# Fitting a nanobody to a DUF2493 protein

An aspartate sits in a loop of the target, a bacterial DUF2493 domain-containing protein, offering a negative charge beside a largely hydrophobic surface. Here we compare nanobody variants at that site. Every complex is a computer model, and every outcome is predicted from such models rather than measured.

Target sequence: MRVFVCGGRGFTDRESLRSALDRIASGARIDVVIHGDAAGADRLAGEWARLSGIRELAFPADWERHGRAAGPIRNRRMLVEGEPDLVVAFPGGRGTANMMRQARAAGVPVLEPITASGETSGR

Starting nanobody: QLQLVESGGGLVQAGGSLRLSCTASGSANRMGWFRQGPGKEREFVAVIYIDTGFTYYVDSVKGRFTISRDNAKNTLYLQMNSLKSEDTAVYYCAAGRRESGSGGKYWGKGTRVTVSS

Here is the predicted structure of the unmutated complex.
């Protein structure tokens, strides 16, 4: 299974992310973790992948070339080129909302684990 | 090309049940359901990964909806119990195939579910 992780650049809850990805990995083999190579959720996803012995595939946005459009352009690239089977979205801003919208339109399942049971990871 | 045909939508009272079906013309890596409510964006509902049998549900339907598949009939099901007015939507069958560089994503035409209070 190819898993794409997104979330805010200010997302720092390593334990919630770890718990969510561990739970997914317990149910299915994860072949690659895909992320946008940004701070926050992306960095934590990369760290989890390396600690878990799982391959990474990074899609950095080209802010210098595309300015404000760099995020949405990169998100489309991740869907077309990354071919995710599942999107796992952690709390974030407009970039995360854009990713979830594009994934849903493309028929890729979107999971938002932080709101599970209304409180904490680790359930 | 993979063709997906949904059926089983209709009008149901709140608290009631429906079972949706989706027949696929071929194989897929995953199959699932999305829905679009009035004035809303399309949202994920449930998925089954064919090779592992692994399932995921959106939190709002967990415990009420069950996704399943009949491999002999190549048919996907969504059993919807304890229906609420917020479940009113057009339900789309979706499938993903890893075979092509296009991502291999396929949609049915949808089946309408209306939950009346």
């Amino acid at each position: 299974m190819r898993v794409f992780v997104c979330g805010g650049r200010g997302f720092t809850d390593r334990e919630s992310l770890r718990s969510a990805l561990d739970r997914i990995a317990s149910g299915a083999r994860i072949d690659v973790v895909i992320h946008g190579d940004a701070a926050g959720a992306d960095r934590l996803a990369g760290e989890w992948a390396r600690l878990s012995g799982i391959r990474e595939l990074a899609f950095p946005a080209d802010w210098e070339r595309h300015g404000r459009a760099a995020g949405p352009i990169r998100n489309r690239r991740m869907l077309v080129e990354g071919e995710p089977d599942l999107v796992v979205a952690f709390p974030g801003g407009r970039g995360t909302a854009n990713m979830m919208r594009q994934a849903r339109a493309a028929g890729v399942p979107v999971l938002e684990p932080i709101t599970a049971s209304g409180e904490t990871s680790g359930r | 090309q993979l063709q997906l045909v949904e059926s089983g939508g209709g009008l149901v009272q709140a608290g009631g049940s429906l079972r949706l079906s989706c027949t696929a013309s071929g194989s897929a890596n995953r199959m699932g359901w999305f829905r679009q409510g009035p004035g809303k964006e399309r949202e994920f509902v449930a998925v089954i990964y064919i090779d592992t049998g692994f399932t995921y549900y959106v939190d709002s339907v967990k415990g009420r909806f069950t996704i399943s598949r009949d491999n002999a009939k190549n048919t996907l099901y969504l059993q919807m119990n304890s229906l609420k007015s917020e479940d009113t939507a057009v339900y789309y069958c979706a499938a993903g195939r890893r075979e092509s560089g296009s991502g291999g994503k396929y949609w049915g035409k949808g089946t309408r579910v209306t939950v009346s209070s």

Numbering is sequential along each chain, making that aspartate target D85. All swaps are in the binder, and each variant is built on and compared with the reference, the best design so far.

## 1. R98K and S100Y

Binder R98 lies against target R2 and forms a salt bridge with D85, while binder S100 only grazes target E83. Predicted affinity is far lower, so the start remains the reference. No reliable pose emerges to show which swap is responsible.

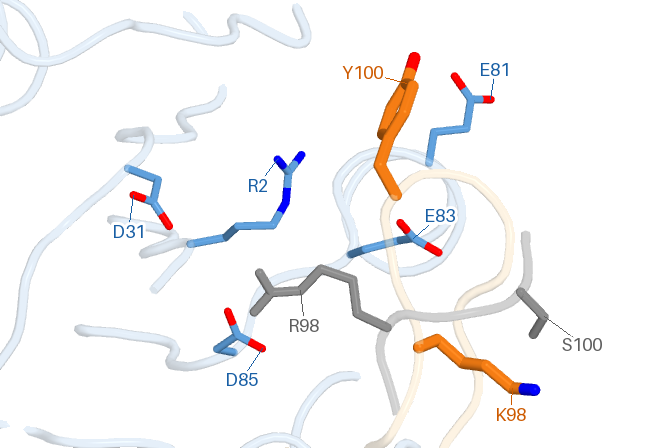
R98K and S100Y overlaid on the reference pose near target R2, E83 and D85, with old side chains gray, new ones orange and target residues blue. In every panel, a dashed line is a polar contact in that particular model; only those that persist from model to model count as bonds in the text.

## 2. R30K and Y49D

Binder R30 pairs with target D85 and touches P109. Binder Y49 rests on target M1 and D85, hydrogen-bonding to the latter's backbone. The calculation strongly disfavors this variant and cannot place it confidently. An aspartate so near target D85 may be repelled, though the lysine could also contribute.

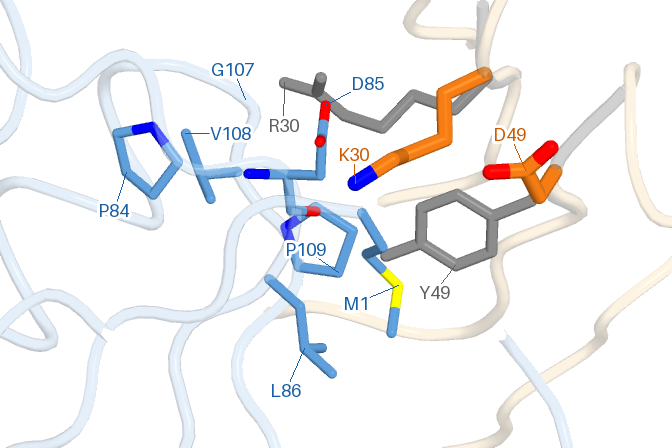
R30K and Y49D overlaid on the reference pose near target M1, D85 and P109.

## 3. Y49I and R98K

Both original residues contact target D85, the tyrosine through packing and a hydrogen bond, the arginine through charge. The variant is predicted to bind worse. Its pose is uncertain, but branched isoleucine may be a poor substitute for a flat ring.

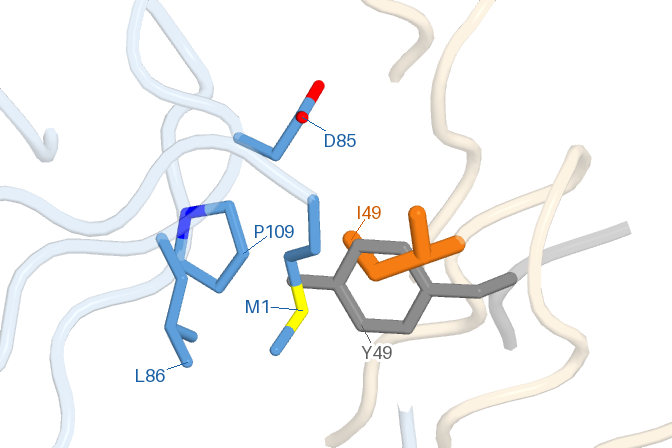
Y49I beside target M1, D85, L86 and P109.

## 4. Y56F and G103R

Binder Y56 nestles among target I24, L86 and L111, whereas binder G103 has no lasting contact. The modelled interaction gets stronger, and this variant becomes the reference.

Binder F56 keeps the same hydrophobic neighbors, which suit a ring without a hydroxyl. Binder R103 forms a salt bridge with target E83, whose backbone also gains a hydrogen bond from binder R98. Either swap could explain the gain.

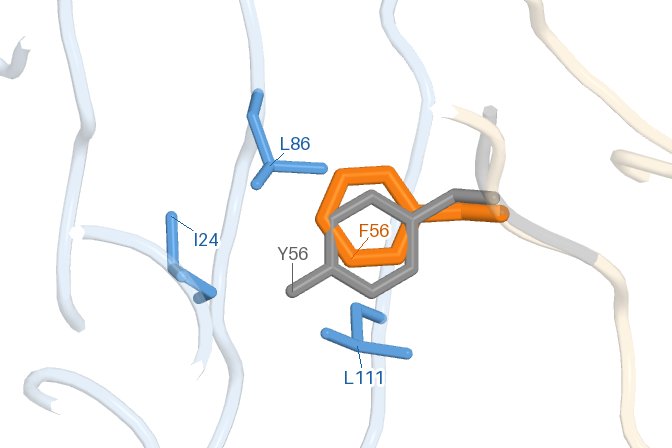
Y56F among target I24, L86 and L111.

## 5. F56H and R98L

Binder F56 covers that hydrophobic patch, and binder R98 engages target E83 and D85 despite the nearby positive charge of target R2. Predicted affinity is much lower, and no dependable pose is found. Histidine is probably too polar for the patch, and leucine cannot form a salt bridge.

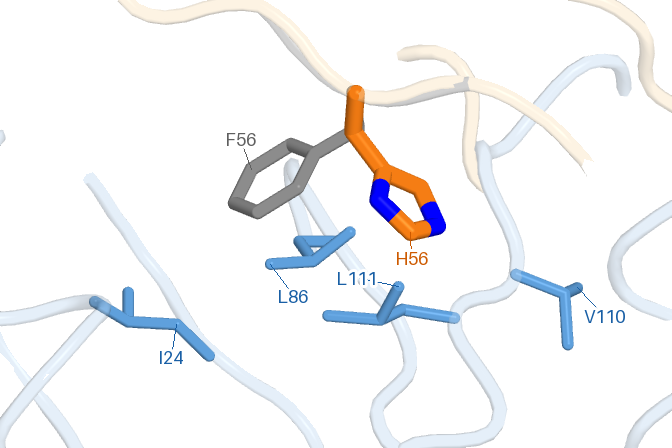
F56H overlaid on the reference pose near target I24, L86 and L111.

## 6. F54S and K105A

Binder F54 leans on target G27 and A28 at a helix end, and binder K105 on target A106 and V108. The variant is predicted to bind far better, and both swaps carry forward.

Binder S54 hydrogen-bonds to the backbone of target G27, and binder A105 meets target G107. Binder K62 now reaches target R123, while binder R30 and F56 lose some packing. Smaller side chains may let the nanobody settle more comfortably, but their effects cannot be separated.

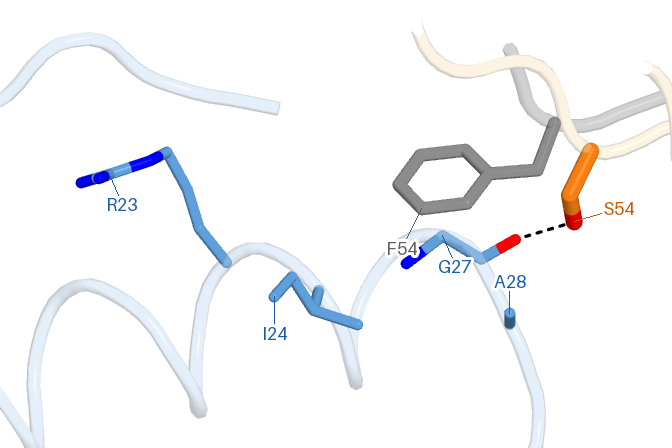
F54S near target I24, G27 and A28.

## 7. S54Q and R98D

Binder S54 bonds to the backbone of target G27, and binder R98 contacts target R2 and D85. Predicted affinity is about the same, so the reference stands.

Binder Q54 rests against target G27. Binder D98 makes no stable contact, but its neighbor R97 takes up a salt bridge with target D85, which may explain why the charge reversal is tolerated.

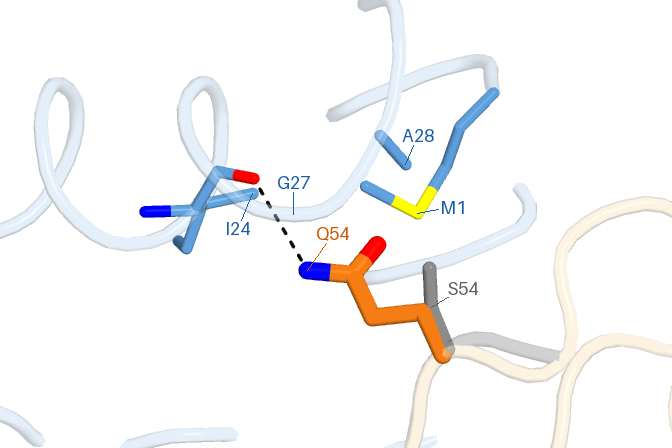
S54Q near target M1, G27 and A28.

## 8. Y49T and R98Y

Binder Y49 touches target M1, binder R98 touches target R2, and both engage target D85. The modelled interaction gets much weaker, leaving no trustworthy pose. Threonine probably covers too little surface, and tyrosine lacks the arginine's charge.

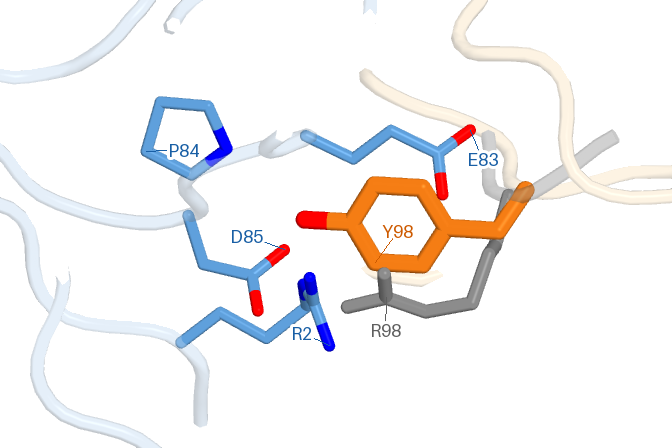
R98Y overlaid on the reference pose near target R2, E83 and D85.

## 9. Y49H and A105T

Binder Y49 lies across target M1 and D85, and binder A105 sits against target G107. This pair is heavily disfavored by the calculation.

Binder H49 keeps the packing but loses the hydrogen bond to target D85, while binder T105 gains one to the backbone of target A106. These contacts do not readily explain so large a drop, though histidine's smaller, more polar ring may fit poorly.

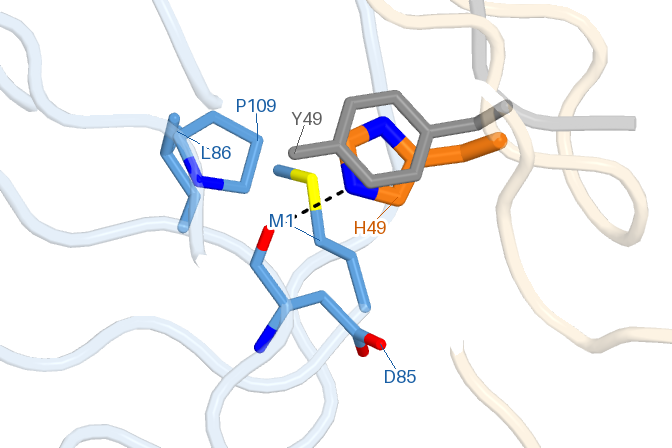
Y49H beside target M1 and D85.

## 10. R30F and R98N

Both binder arginines form salt bridges with target D85, and binder R30 also contacts target P109 and the G107 backbone. The variant is predicted to bind far worse. It has no convincing pose, plausibly because target D85 loses both charged partners at once.

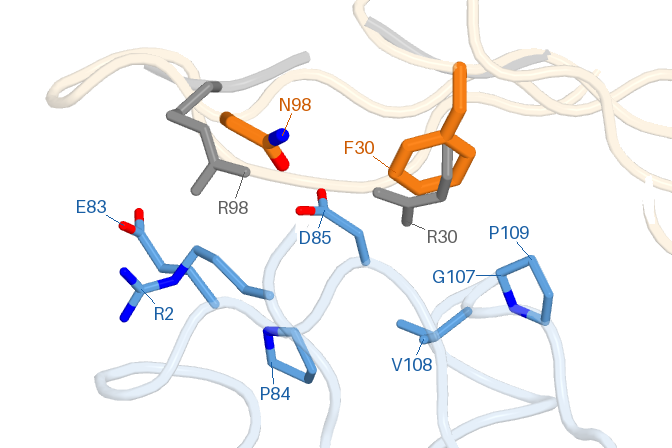
R30F and R98N overlaid on the reference pose near target R2, D85 and P109.

## 11. N29G and R30Y

Binder N29 has no regular partner, while binder R30 spans target D85, G107 and P109. Predicted affinity is lower. Binder Y30 preserves the contacts with target G107 and P109 but not the salt bridge, and binder K62 lets go of target R123. The missing charge is a likely cause, although glycine may also loosen the loop.

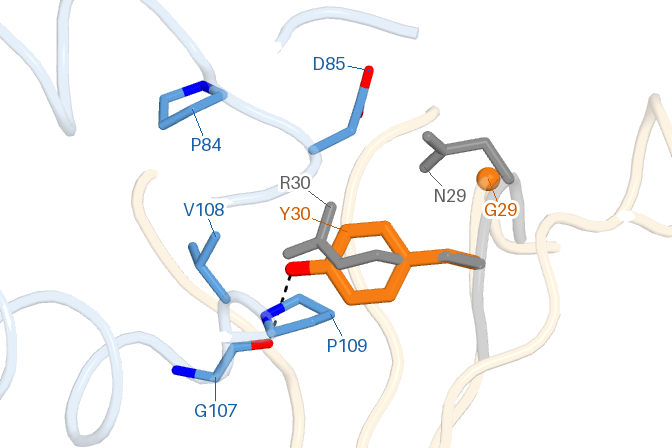
N29G and R30Y near target D85, G107 and P109.

## 12. Y49L and S54F

Binder Y49 and S54 hydrogen-bond to the target backbone at D85 and G27, respectively. The modelled interaction gets far weaker, and the nanobody's placement is uncertain. Leucine may not reproduce the ring's packing, and phenylalanine may crowd the helix end.

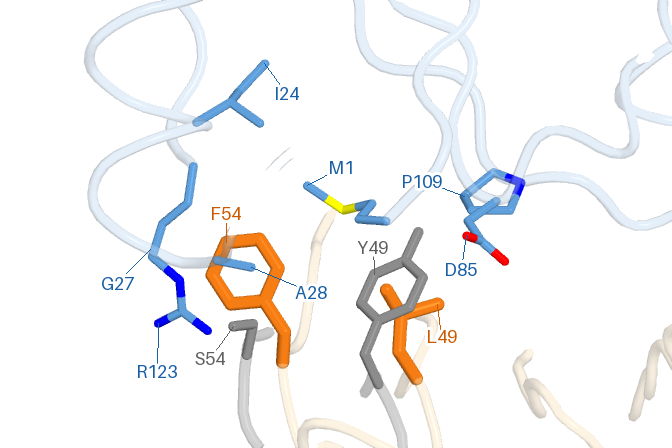
Y49L and S54F near target M1, G27, A28 and D85.

## 13. R30L and Y49E

Binder R30 meets the charge of target D85, and binder Y49 its backbone. The calculation disfavors the variant by a wide margin and yields no reliable pose. Removing a positive charge while adding a negative one probably makes this region repel the aspartate.

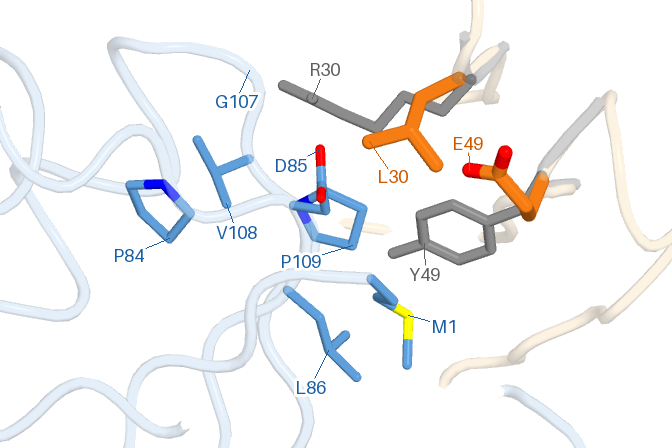
R30L and Y49E overlaid on the reference pose near target M1, D85 and P109.

## 14. T52Y and S54L

Binder T52 makes no consistent contact, and binder S54 bonds to the backbone of target G27. Predicted affinity is higher, making this the new reference.

Binder Y52 reaches target A28, and binder L54 lies against target G27. The added packing may outweigh the lost hydrogen bonds, both the serine's and that between binder K62 and target R123.

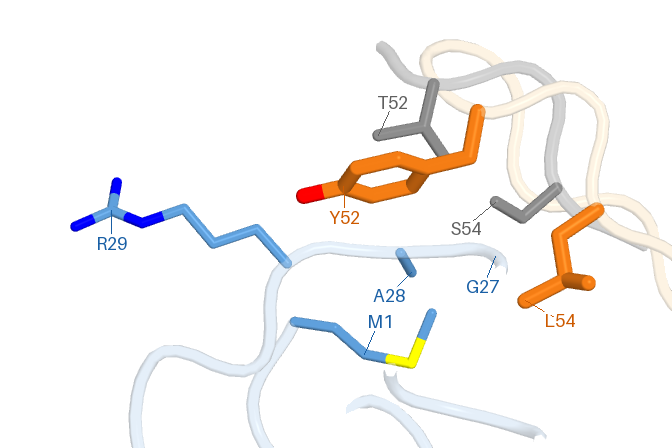
T52Y and S54L near target G27, A28 and R29.

## 15. L54Y and S102G

Binder L54 touches target G27, while binder S102 rests on target E83 and hydrogen-bonds to it through its own backbone. The modelled interaction gets weaker.

Binder Y54 reaches target A28 and the R29 backbone, but binder G102 loses touch with target E83. Among other shifts, binder R30 gives up its salt bridge and its contact with target P109. A bulkier ring or a more flexible loop may displace the nanobody.

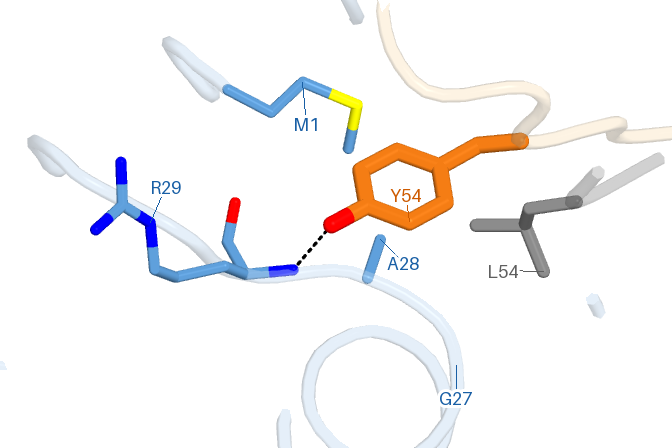
L54Y near target G27, A28 and R29.

## 16. Y49F and A105V

Binder Y49 contacts target M1 and D85, while binder A105 touches target G107 and shares a backbone hydrogen bond with target A106. The calculation favors this variant, which becomes the reference.

Binder F49 keeps the ring's packing without its hydrogen bond, binder V105 sits on target G107, and binder R30 regains packing against target D85. This suggests that the ring matters more than the hydroxyl, though either swap could supply the gain.

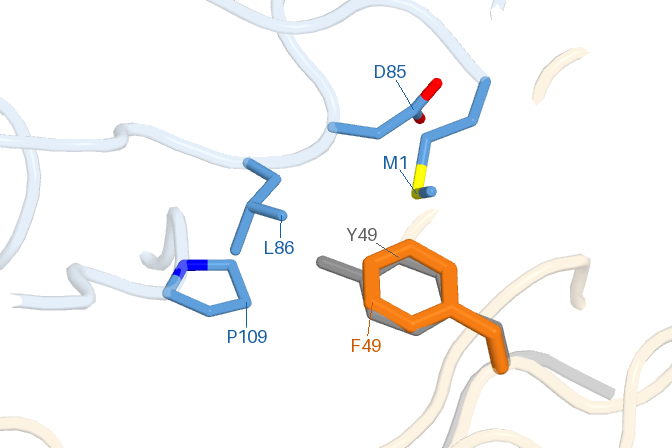
Y49F beside target M1, D85, L86 and P109.

## What the target wants from a binder

Variant 16 is the best overall and is predicted to bind far better than the start, from which it differs by Y49F, T52Y, F54L, Y56F, G103R and K105V.

Final nanobody: QLQLVESGGGLVQAGGSLRLSCTASGSANRMGWFRQGPGKEREFVAVIFIDYGLTFYVDSVKGRFTISRDNAKNTLYLQMNSLKSEDTAVYYCAAGRRESGSRGVYWGKGTRVTVSS

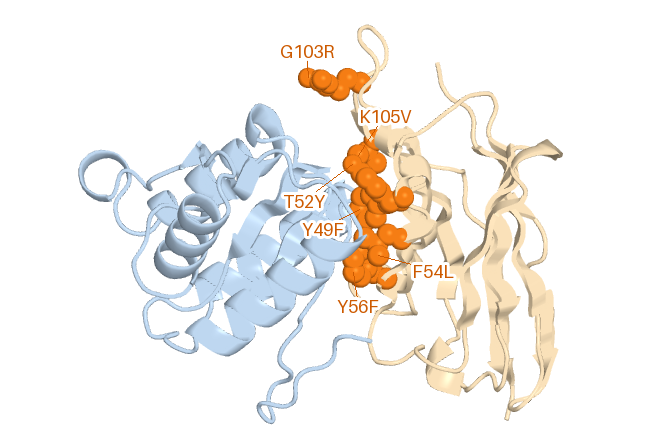
The final complex, with the target pale blue, the binder pale orange and side chains that differ from the start as orange spheres.

The predictions favor positive charges facing the target's acidic loop: binder R30 and R98 at target D85, and binder R103 at target E83. They also favor hydrophobic rings, with binder F49 on target M1 and D85, binder F56 on target I24, L86 and L111, and binder Y52 on target A28. Small or aliphatic side chains appear to suit binder positions 54 (serine or leucine) and 105 (alanine or valine). Binder F34, F44, V47 and W107 cover the target's G107–P109 stretch, and binder E41 pairs with target R101, but these positions are untested.

Because the swaps come in pairs, each preference is an inference. On that basis, the predictions argue against acidic or non-aromatic residues at binder position 49, histidine at 49 or 56, large rings at 54, and removing an arginine from target D85 unless another takes its place.